# Mutating a minibinder against a CRAL/TRIO N-terminal domain-containing protein

This site posed a mixed chemical problem: a binder had to cover hydrophobic helix surfaces, satisfy the backbone of a β-strand and accommodate several arginines. The target was a CRAL/TRIO N-terminal domain-containing protein from Bdelloidea, possibly a single domain of it.

Target sequence: MITSSPLFDINQLTTEEQEKFTIVHNELQPNYTSYLQYKLNLELDTKFEKEEEENEWNYELHRFLRARKWNVPHTIKCLVEMIKWRMDNHVDLILEHKPTSDRMNLLQKIVPFVDHGYTKTDRPLYIEKSGLFNVDRLLNSFQPGELIQCHIYWLELHCRLARERSRQTGKHIESFALLHDLNGCKVEMRKVE

Starting 63-residue minibinder: MEEILYEMAKSLRYYDRPEEIFVLKGIVVKPKGDDAWKLYYKIMKYVVKGRSSKILKLLEEER

Folding the sequences together gives this model.
Amino acid sequence: MITSSPLFDINQLTTEEQEKFTIVHNELQPNYTSYLQYKLNLELDTKFEKEEEENEWNYELHRFLRARKWNVPHTIKCLVEMIKWRMDNHVDLILEHKPTSDRMNLLQKIVPFVDHGYTKTDRPLYIEKSGLFNVDRLLNSFQPGELIQCHIYWLELHCRLARERSRQTGKHIESFALLHDLNGCKVEMRKVE
Amino acid sequence: MEEILYEMAKSLRYYDRPEEIFVLKGIVVKPKGDDAWKLYYKIMKYVVKGRSSKILKLLEEER
């Protein structure tokens, strides 16, 4: 197997779930094919792995269905929007974008955060001291577009960490935990509001 | 900053992967469902504006 996760097994779903999965899969086949071609043209350093891409797509379809409570029209709409959003924001290139990678180091000093290993369920764990957030320093140091890029970078990095954990454990690890510690919020300087 | 924060929060819909956990003074809130990104946005908007009493009240209501 050349995939990070176990091969997606549709037979583990109930009959009703299999029907809904198949509807979404078939309806989105043109969108996925177009997106796959887009990704092939990106000239990334890593080689394209067709079986890995197809397996990840099946897991994505299942995840989106679960998140939308198996509502087929809402799932299709959200996946179409997600594909467009990824292309518009160059999401598939973000982790190889060195300027953004370098900016994450400064961001960490302004927004204290740390990756803290893994939860008991093998999900990457991230802890952010959001209560110590220095808004003025952030706005003086980063343009709006940079903040969006760093946000995307962080999300994609943690998706990569989850995929690596999947490979390490032989399970499908698709999520990560983010703890926002709000204690010590700067509000103490403005408590009359 | 609100526009940026809104766009960041809205994009979480495509990930559904981060389990967002908010902690303040022993209160723990974990937004759930299709609208979890909206609660994230509201909480973080108050964090950015320094509105700690509103944060506490919101978390108590969502407990």
């Amino acid at each position: 197997m050349i995939t990070s996760s176990p091969l997606f097994d549709i037979n583990q779903l109930t009959t009703e779930e299999q029907e809904k999965f198949t509807i979404v899969h078939n309806e989105l086949q043109p969108n996925y094919t177009s997106y796959l071609q887009y990704k092939l043209n990106l000239e990334l350093d890593t080689k394209f792995e067709k079986e890995e891409e197809e397996n990840e797509w099946n897991y994505e379809l299942h995840r989106f269905l679960r998140a939308r409570k198996w509502n087929v029209p809402h799932t299709i709409k959200c996946l179409v929007e997600m594909i467009k959003w990824r292309m518009d924001n160059h999401v598939d290139l973000i982790l190889e974008h060195k300027p953004t990678s370098d900016r994450m180091n400064l961001l960490q000093k302004i927004v204290p955060f740390v990756d803290h290993g893994y939860t008991k369920t093998d999900r990457p764990l991230y802890i952010e001291k959001s209560g110590l957030f220095n808004v003025d320093r952030l706005l003086n140091s980063f343009q709006p577009g940079e903040l969006i890029q760093c946000h995307i970078y962080w999300l994609e990095l943690h998706c990569r960490l989850a995929r690596e954990r999947s490979r390490q454990t032989g399970k499908h690890i698709e999520s990560f935990a983010l703890l926002h510690d709000l204690n010590g919020c700067k509000v103490e300087m403005r408590k009359v509001e | 900053m609100e526009e940026i924060l809104y766009e960041m929060a809205k994009s979480l819909r495509y990930y559904d992967r981060p389990e967002e956990i908010f902690v303040l003074k022993g209160i723990v809130v974990k937004p759930k469902g299709d609208d979890a990104w909206k609660l994230y946005y509201k909480i973080m908007k108050y964090v950015v504006k320094g509105r700690s009493s509103k944060i506490l009240k919101l978390l108590e209501e969502e407990r």

All structures and binding effects were computed, so they are plausible estimates and not measurements. Each variant was made from, and compared with, the current lead, initially the starting design.

## E19F

Binder E19, on the strand, formed a salt bridge with target R123, touched A177 and paired with the backbone of F176 and L178. The E19F variant's predicted affinity sank far below the current lead's. The binder shifted, and F19 rested against target F176 and L178 without the backbone bonds, suggesting that the ring disrupted strand pairing.

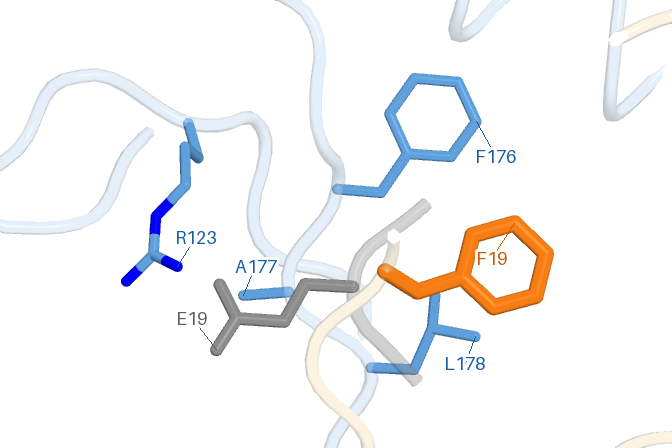
E19F, with the old side chain gray, the new one orange, and target R123, F176, A177 and L178 blue. Only one of the repeated predictions is pictured each time, with dashes for its possible hydrogen bonds; the description keeps to bonds found in a majority of the models.

## F22A

On the binder strand, F22 lay against target H180 and L182. Introduced into the binder, F22A lowered the computed affinity. Alanine only grazed both residues, and binder E20 lost its hydrogen bond to target H180. A methyl group probably covered too little of this surface.

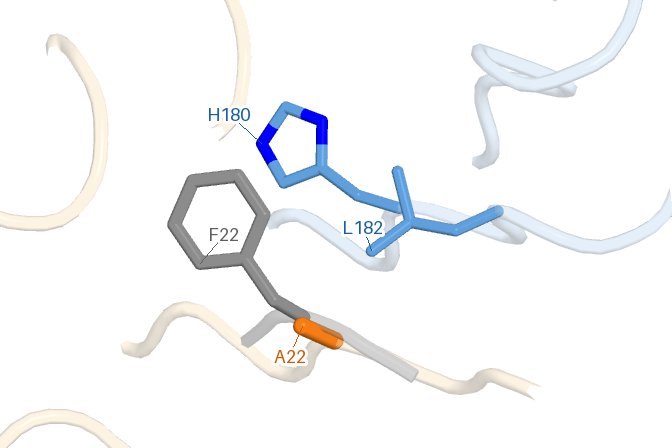
F22A beside target H180 and L182.

## R13N

Binder R13, in the first helix, made a salt bridge with target E81 and a backbone hydrogen bond to target R68. When modeled, R13N appeared to impair binding. Asparagine kept the backbone bond and also hydrogen-bonded to R68, which apparently did not repay the lost charge pair.

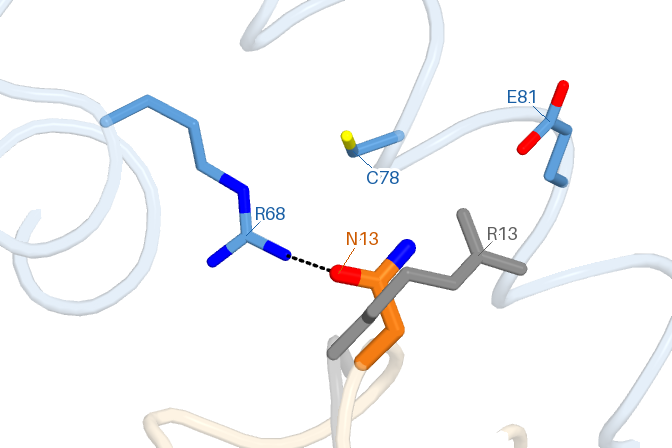
R13N with target R68, C78 and E81.

## V23I

Binder V23 touched target L179 and paired with the strand backbone at H180 and L182. With V23I applied, binding was expected to persist about unchanged. Those contacts survived, so the position seemed to accept a slightly larger β-branched residue. The lead kept valine.

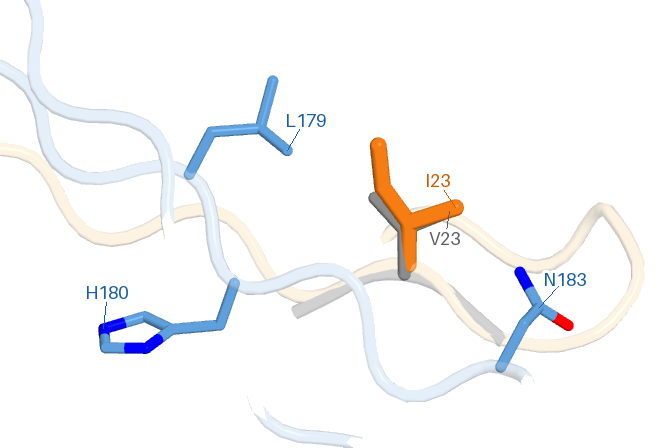
V23I with target L179, H180 and N183.

## Y14F/F22T

Binder Y14 nestled among target C78, E81, M82 and W85, its backbone bonded to R63, while binder F22 covered target H180 and L182. Y14F/F22T was predicted to strongly disfavor complex formation. No reliable pose emerged, and the losses of the tyrosine hydroxyl and the strand's ring could not be weighed separately.

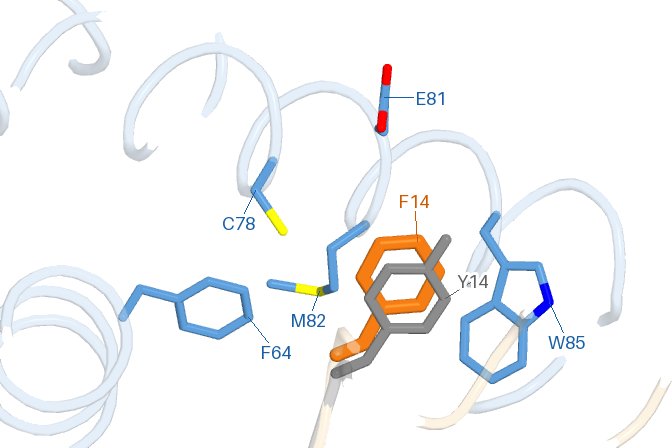
Y14F with target F64, C78, E81, M82 and W85.

## Y15D/M44R

Binder Y15 contacted target W85, L155 and C159 and hydrogen-bonded to E156 and, through its backbone, R63. Binder M44, in the second helix, brushed target H180. The affinity forecast for Y15D/M44R pointed sharply down. The complex had no dependable geometry. A carboxylate in a largely hydrophobic pocket beside target E156 was a plausible cause, though M44R may have contributed.

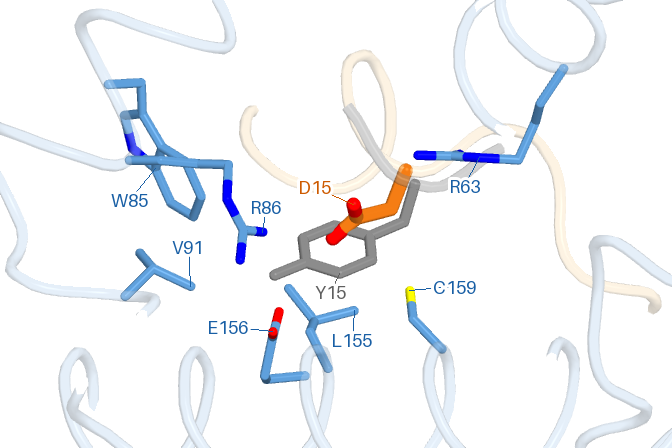
Y15D with target R63, W85, L155, E156 and C159.

## V48S

Binder V48, in the second helix, sat against target F133 and V135. The V48S variant's predicted affinity fell far below the current lead's. The binder could not be placed with confidence, perhaps because a small polar side chain removed a hydrophobic anchor.

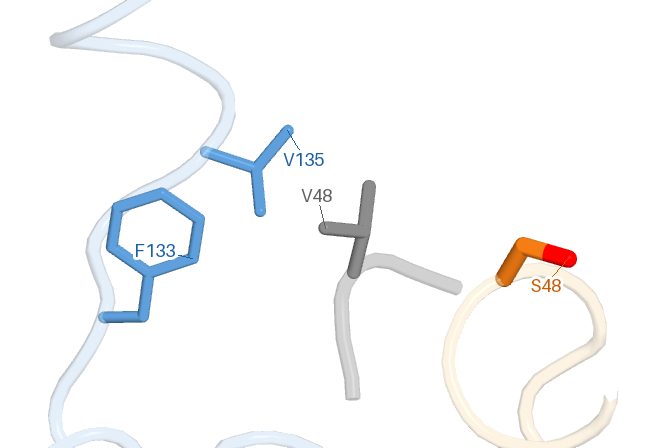
V48S laid onto the earlier design's pose, beside target F133 and V135.

## E20V

On the binder strand, E20 hydrogen-bonded to target H180. Introducing E20V improved the computed affinity, and this variant became the current lead. Valine met target L178, while binder M1 gained target F133 and L138, although some packing elsewhere was lost. Valine's nonpolar surface and preference for strands may both have helped.

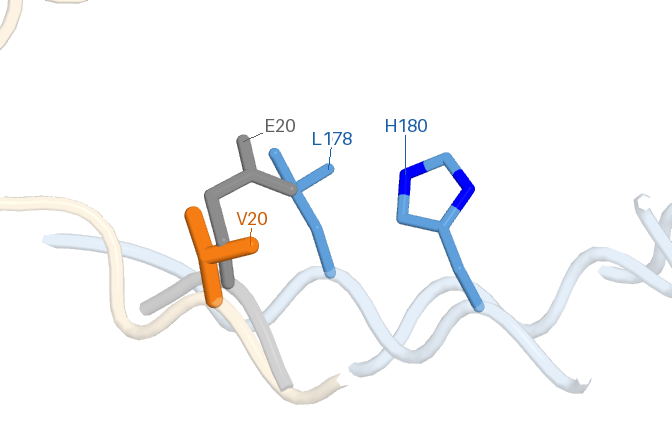
E20V with target L178 and H180.

## R51K

Binder R51 occupied a loop with no lasting target contact. Modeling R51K appeared to leave binding unaffected, and it was not kept. Lysine made no steady contact either, consistent with a charge-preserving swap at the periphery.

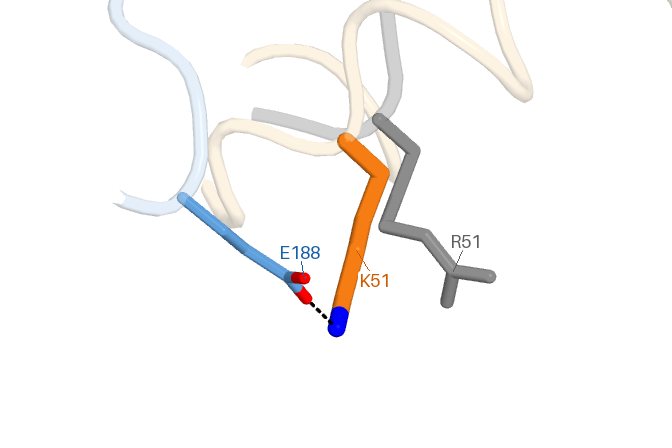
R51K with target E188.

## V48F/L59N

Binder V48 contacted target F133 and V135, while binder L59, in the third helix, skimmed target L182. With V48F/L59N applied, binding was expected to weaken. F48 additionally reached target L138, but binder M1 lost target F133 and L138, and N59 held no steady contact. The ring may have displaced M1, though neither mutation was tested alone.

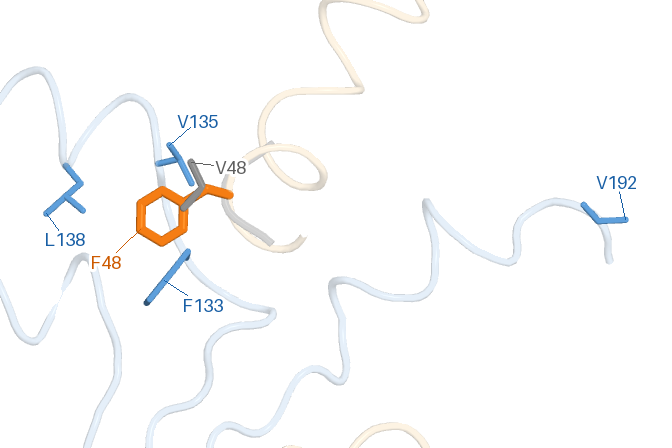
V48F with target F133, V135, L138 and V192.

## L12M

In the current lead, binder L12 reached from the first helix to target L178. L12M was predicted to leave complex formation unaffected and was not retained. Methionine lightly touched target H151, L155 and L178. Binder V20 lost its L178 contact, suggesting that this contact alone did not explain valine's benefit.

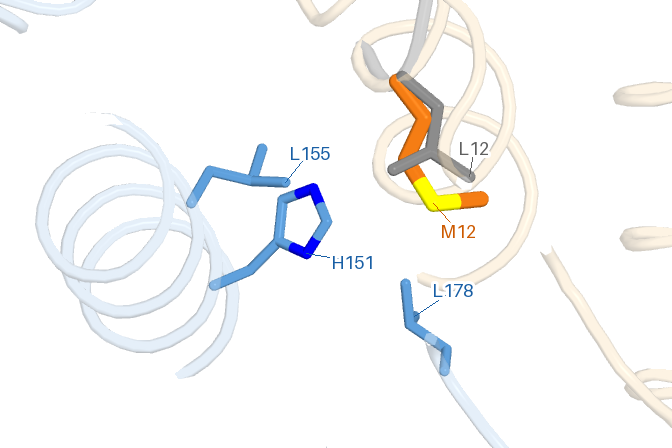
L12M with target H151, L155 and L178.

## P18V/L24M

At opposite ends of the binder strand, P18 touched target F176, and L24 touched target L182 and N183. The affinity forecast for P18V/L24M pointed up, and both mutations joined E20V in the current lead. V18 spanned target F176 and L178, M24 kept only L182, and binder R17 gained packing against target R63 and C159, while binder M1 lost contacts. Replacing proline may have regularized the strand, but the credit could not be divided.

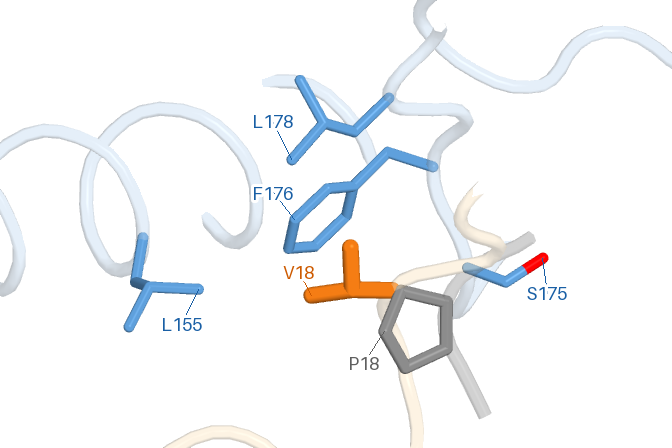
P18V with target L155, S175, F176 and L178.

## R17Y/E19H

Binder loop residue R17 lay against target R63, C159, E174 and F176 and hydrogen-bonded to the E174 backbone. Binder E19 engaged target R123 and S175. The R17Y/E19H variant's predicted affinity dropped below the current lead's. Strand pairing and most packing survived, but the hydrogen bonds to target E174 and S175 and the R123 salt bridge disappeared. These polar losses may have mattered, with either mutation potentially responsible.

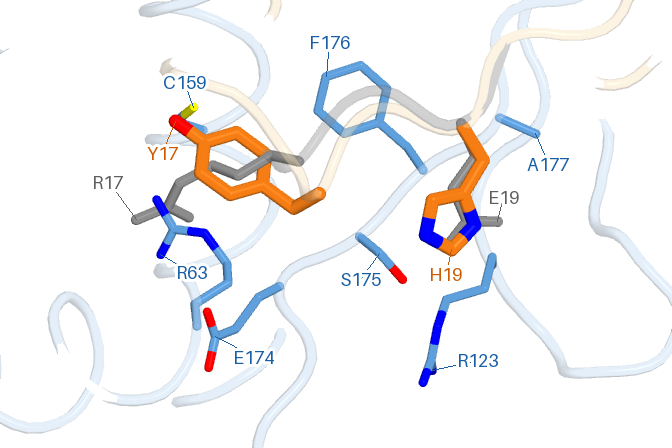
R17Y/E19H with target R63, R123, C159, E174, S175 and F176.

## D16E

Binder loop residue D16 touched target R63 and A67 and formed a salt bridge with R68. Introducing D16E conserved the computed affinity, and the lead kept aspartate. Glutamate held those contacts and added target F64, while binder R13 lost its bonds to target R68 and E81. Gains and losses may have balanced.

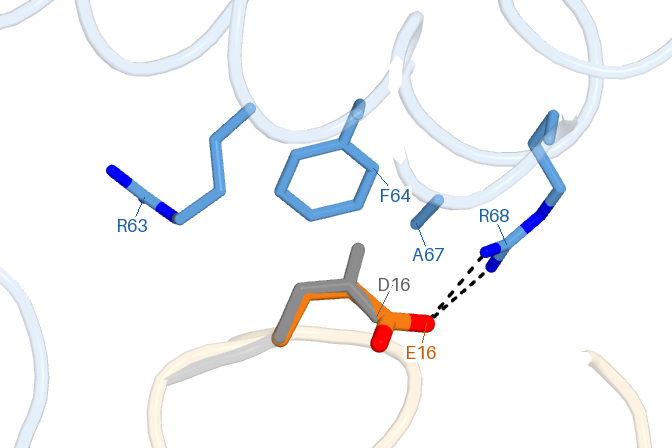
D16E with target R63, F64, A67 and R68.

## L12M with P18V/E20V/L24M

Binder L12 now only grazed target H151 and L155. Modeled in this background, L12M appeared to leave binding unaffected and was set aside. Methionine settled against target H151, suggesting that either nonpolar side chain served.

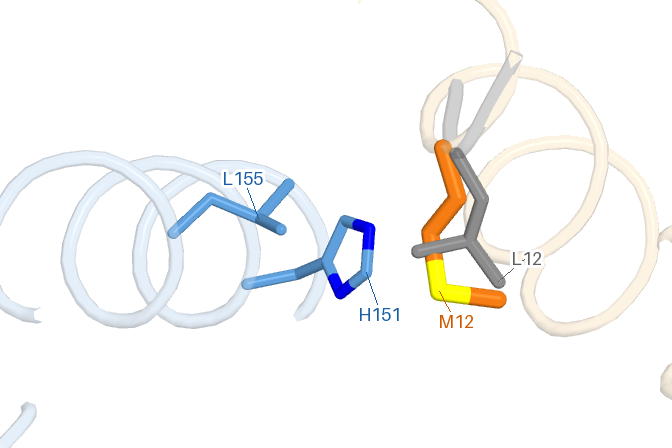
L12M with target H151 and L155.

## D35E

Binder D35 lay in a loop without persistent target contact. With D35E applied, binding was expected to stay about level, and the lead was unchanged. Glutamate also found no partner, presumably being too distant.

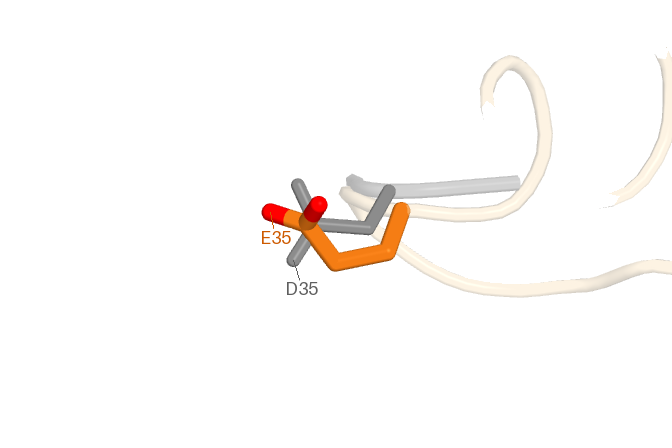
D35E, with no target residue close enough to draw.

## S53K/K54E

Binder S53 and K54, in the third helix, had no steady target partners. S53K/K54E was predicted to leave complex formation unaffected and was not carried forward. Binder I55 gained target C185, but neither new side chain engaged the target, which probably explained the tolerance.

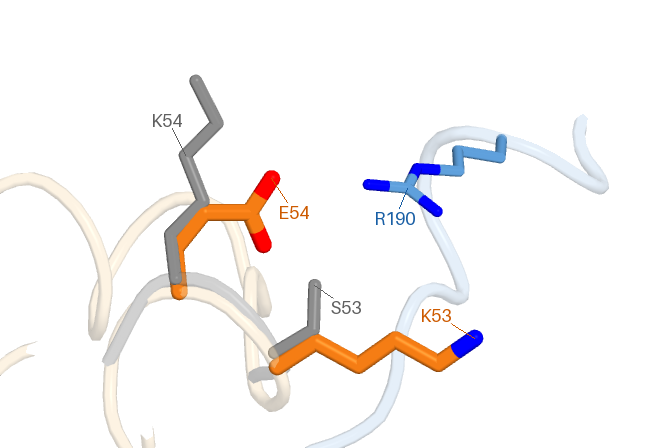
S53K/K54E with target R190.

## E19K

Binder E19 formed a salt bridge with target R123, hydrogen-bonded to S175 and paired with the F176 and L178 backbone. The affinity forecast for E19K was flat, and the lead kept glutamate. Lysine lay against target R123 and S175 despite the like charge, with strand pairing intact. The backbone bonds therefore seemed more important here than the salt bridge.

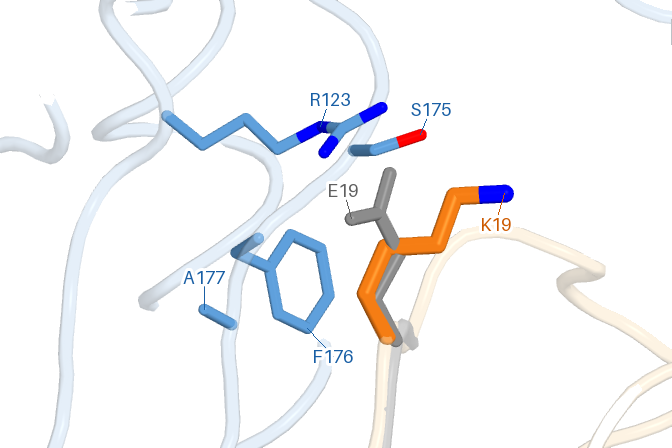
E19K with target R123, S175, F176 and A177.

## P18V/E20V/L24M and the target's preferences

The best design carried P18V/E20V/L24M. Its predicted binding was far better than the starting design's, and its interface was modeled with confidence.

Final sequence: MEEILYEMAKSLRYYDRVEVIFVMKGIVVKPKGDDAWKLYYKIMKYVVKGRSSKILKLLEEER

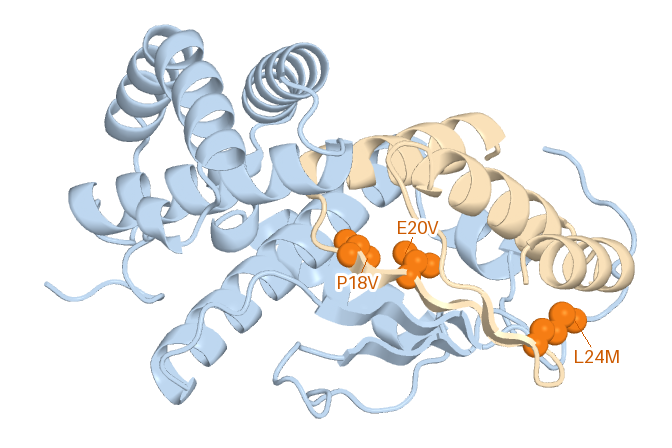
The final complex, with the target pale blue, the binder pale orange and the P18V/E20V/L24M side chains as orange spheres.

The predictions favored a binder whose backbone, from position 17 to 23, paired with target F176, L178, H180 and L182. They preferred valine at binder position 20, V18 together with M24, and phenylalanine over alanine at 22, while valine or isoleucine served at 23. Position 19 accepted either charge, but not phenylalanine.

Around that strand, the favored designs kept binder Y14 and Y15 against the target helices near W85, and binder V48 on target F133 and V135. The tyrosines and binder R17 were changed only in double mutants, so their individual importance remained an inference. Arginine was preferred to asparagine at binder position 13, near target E81, and either acid at 16 paired with target R68.

The predictions argued against disturbing strand pairing, stripping aromatic packing, or putting serine at binder position 48, and the double mutant that enlarged that position also lost ground. Mutations at peripheral binder positions 35, 51, 53 and 54 offered no predicted gain.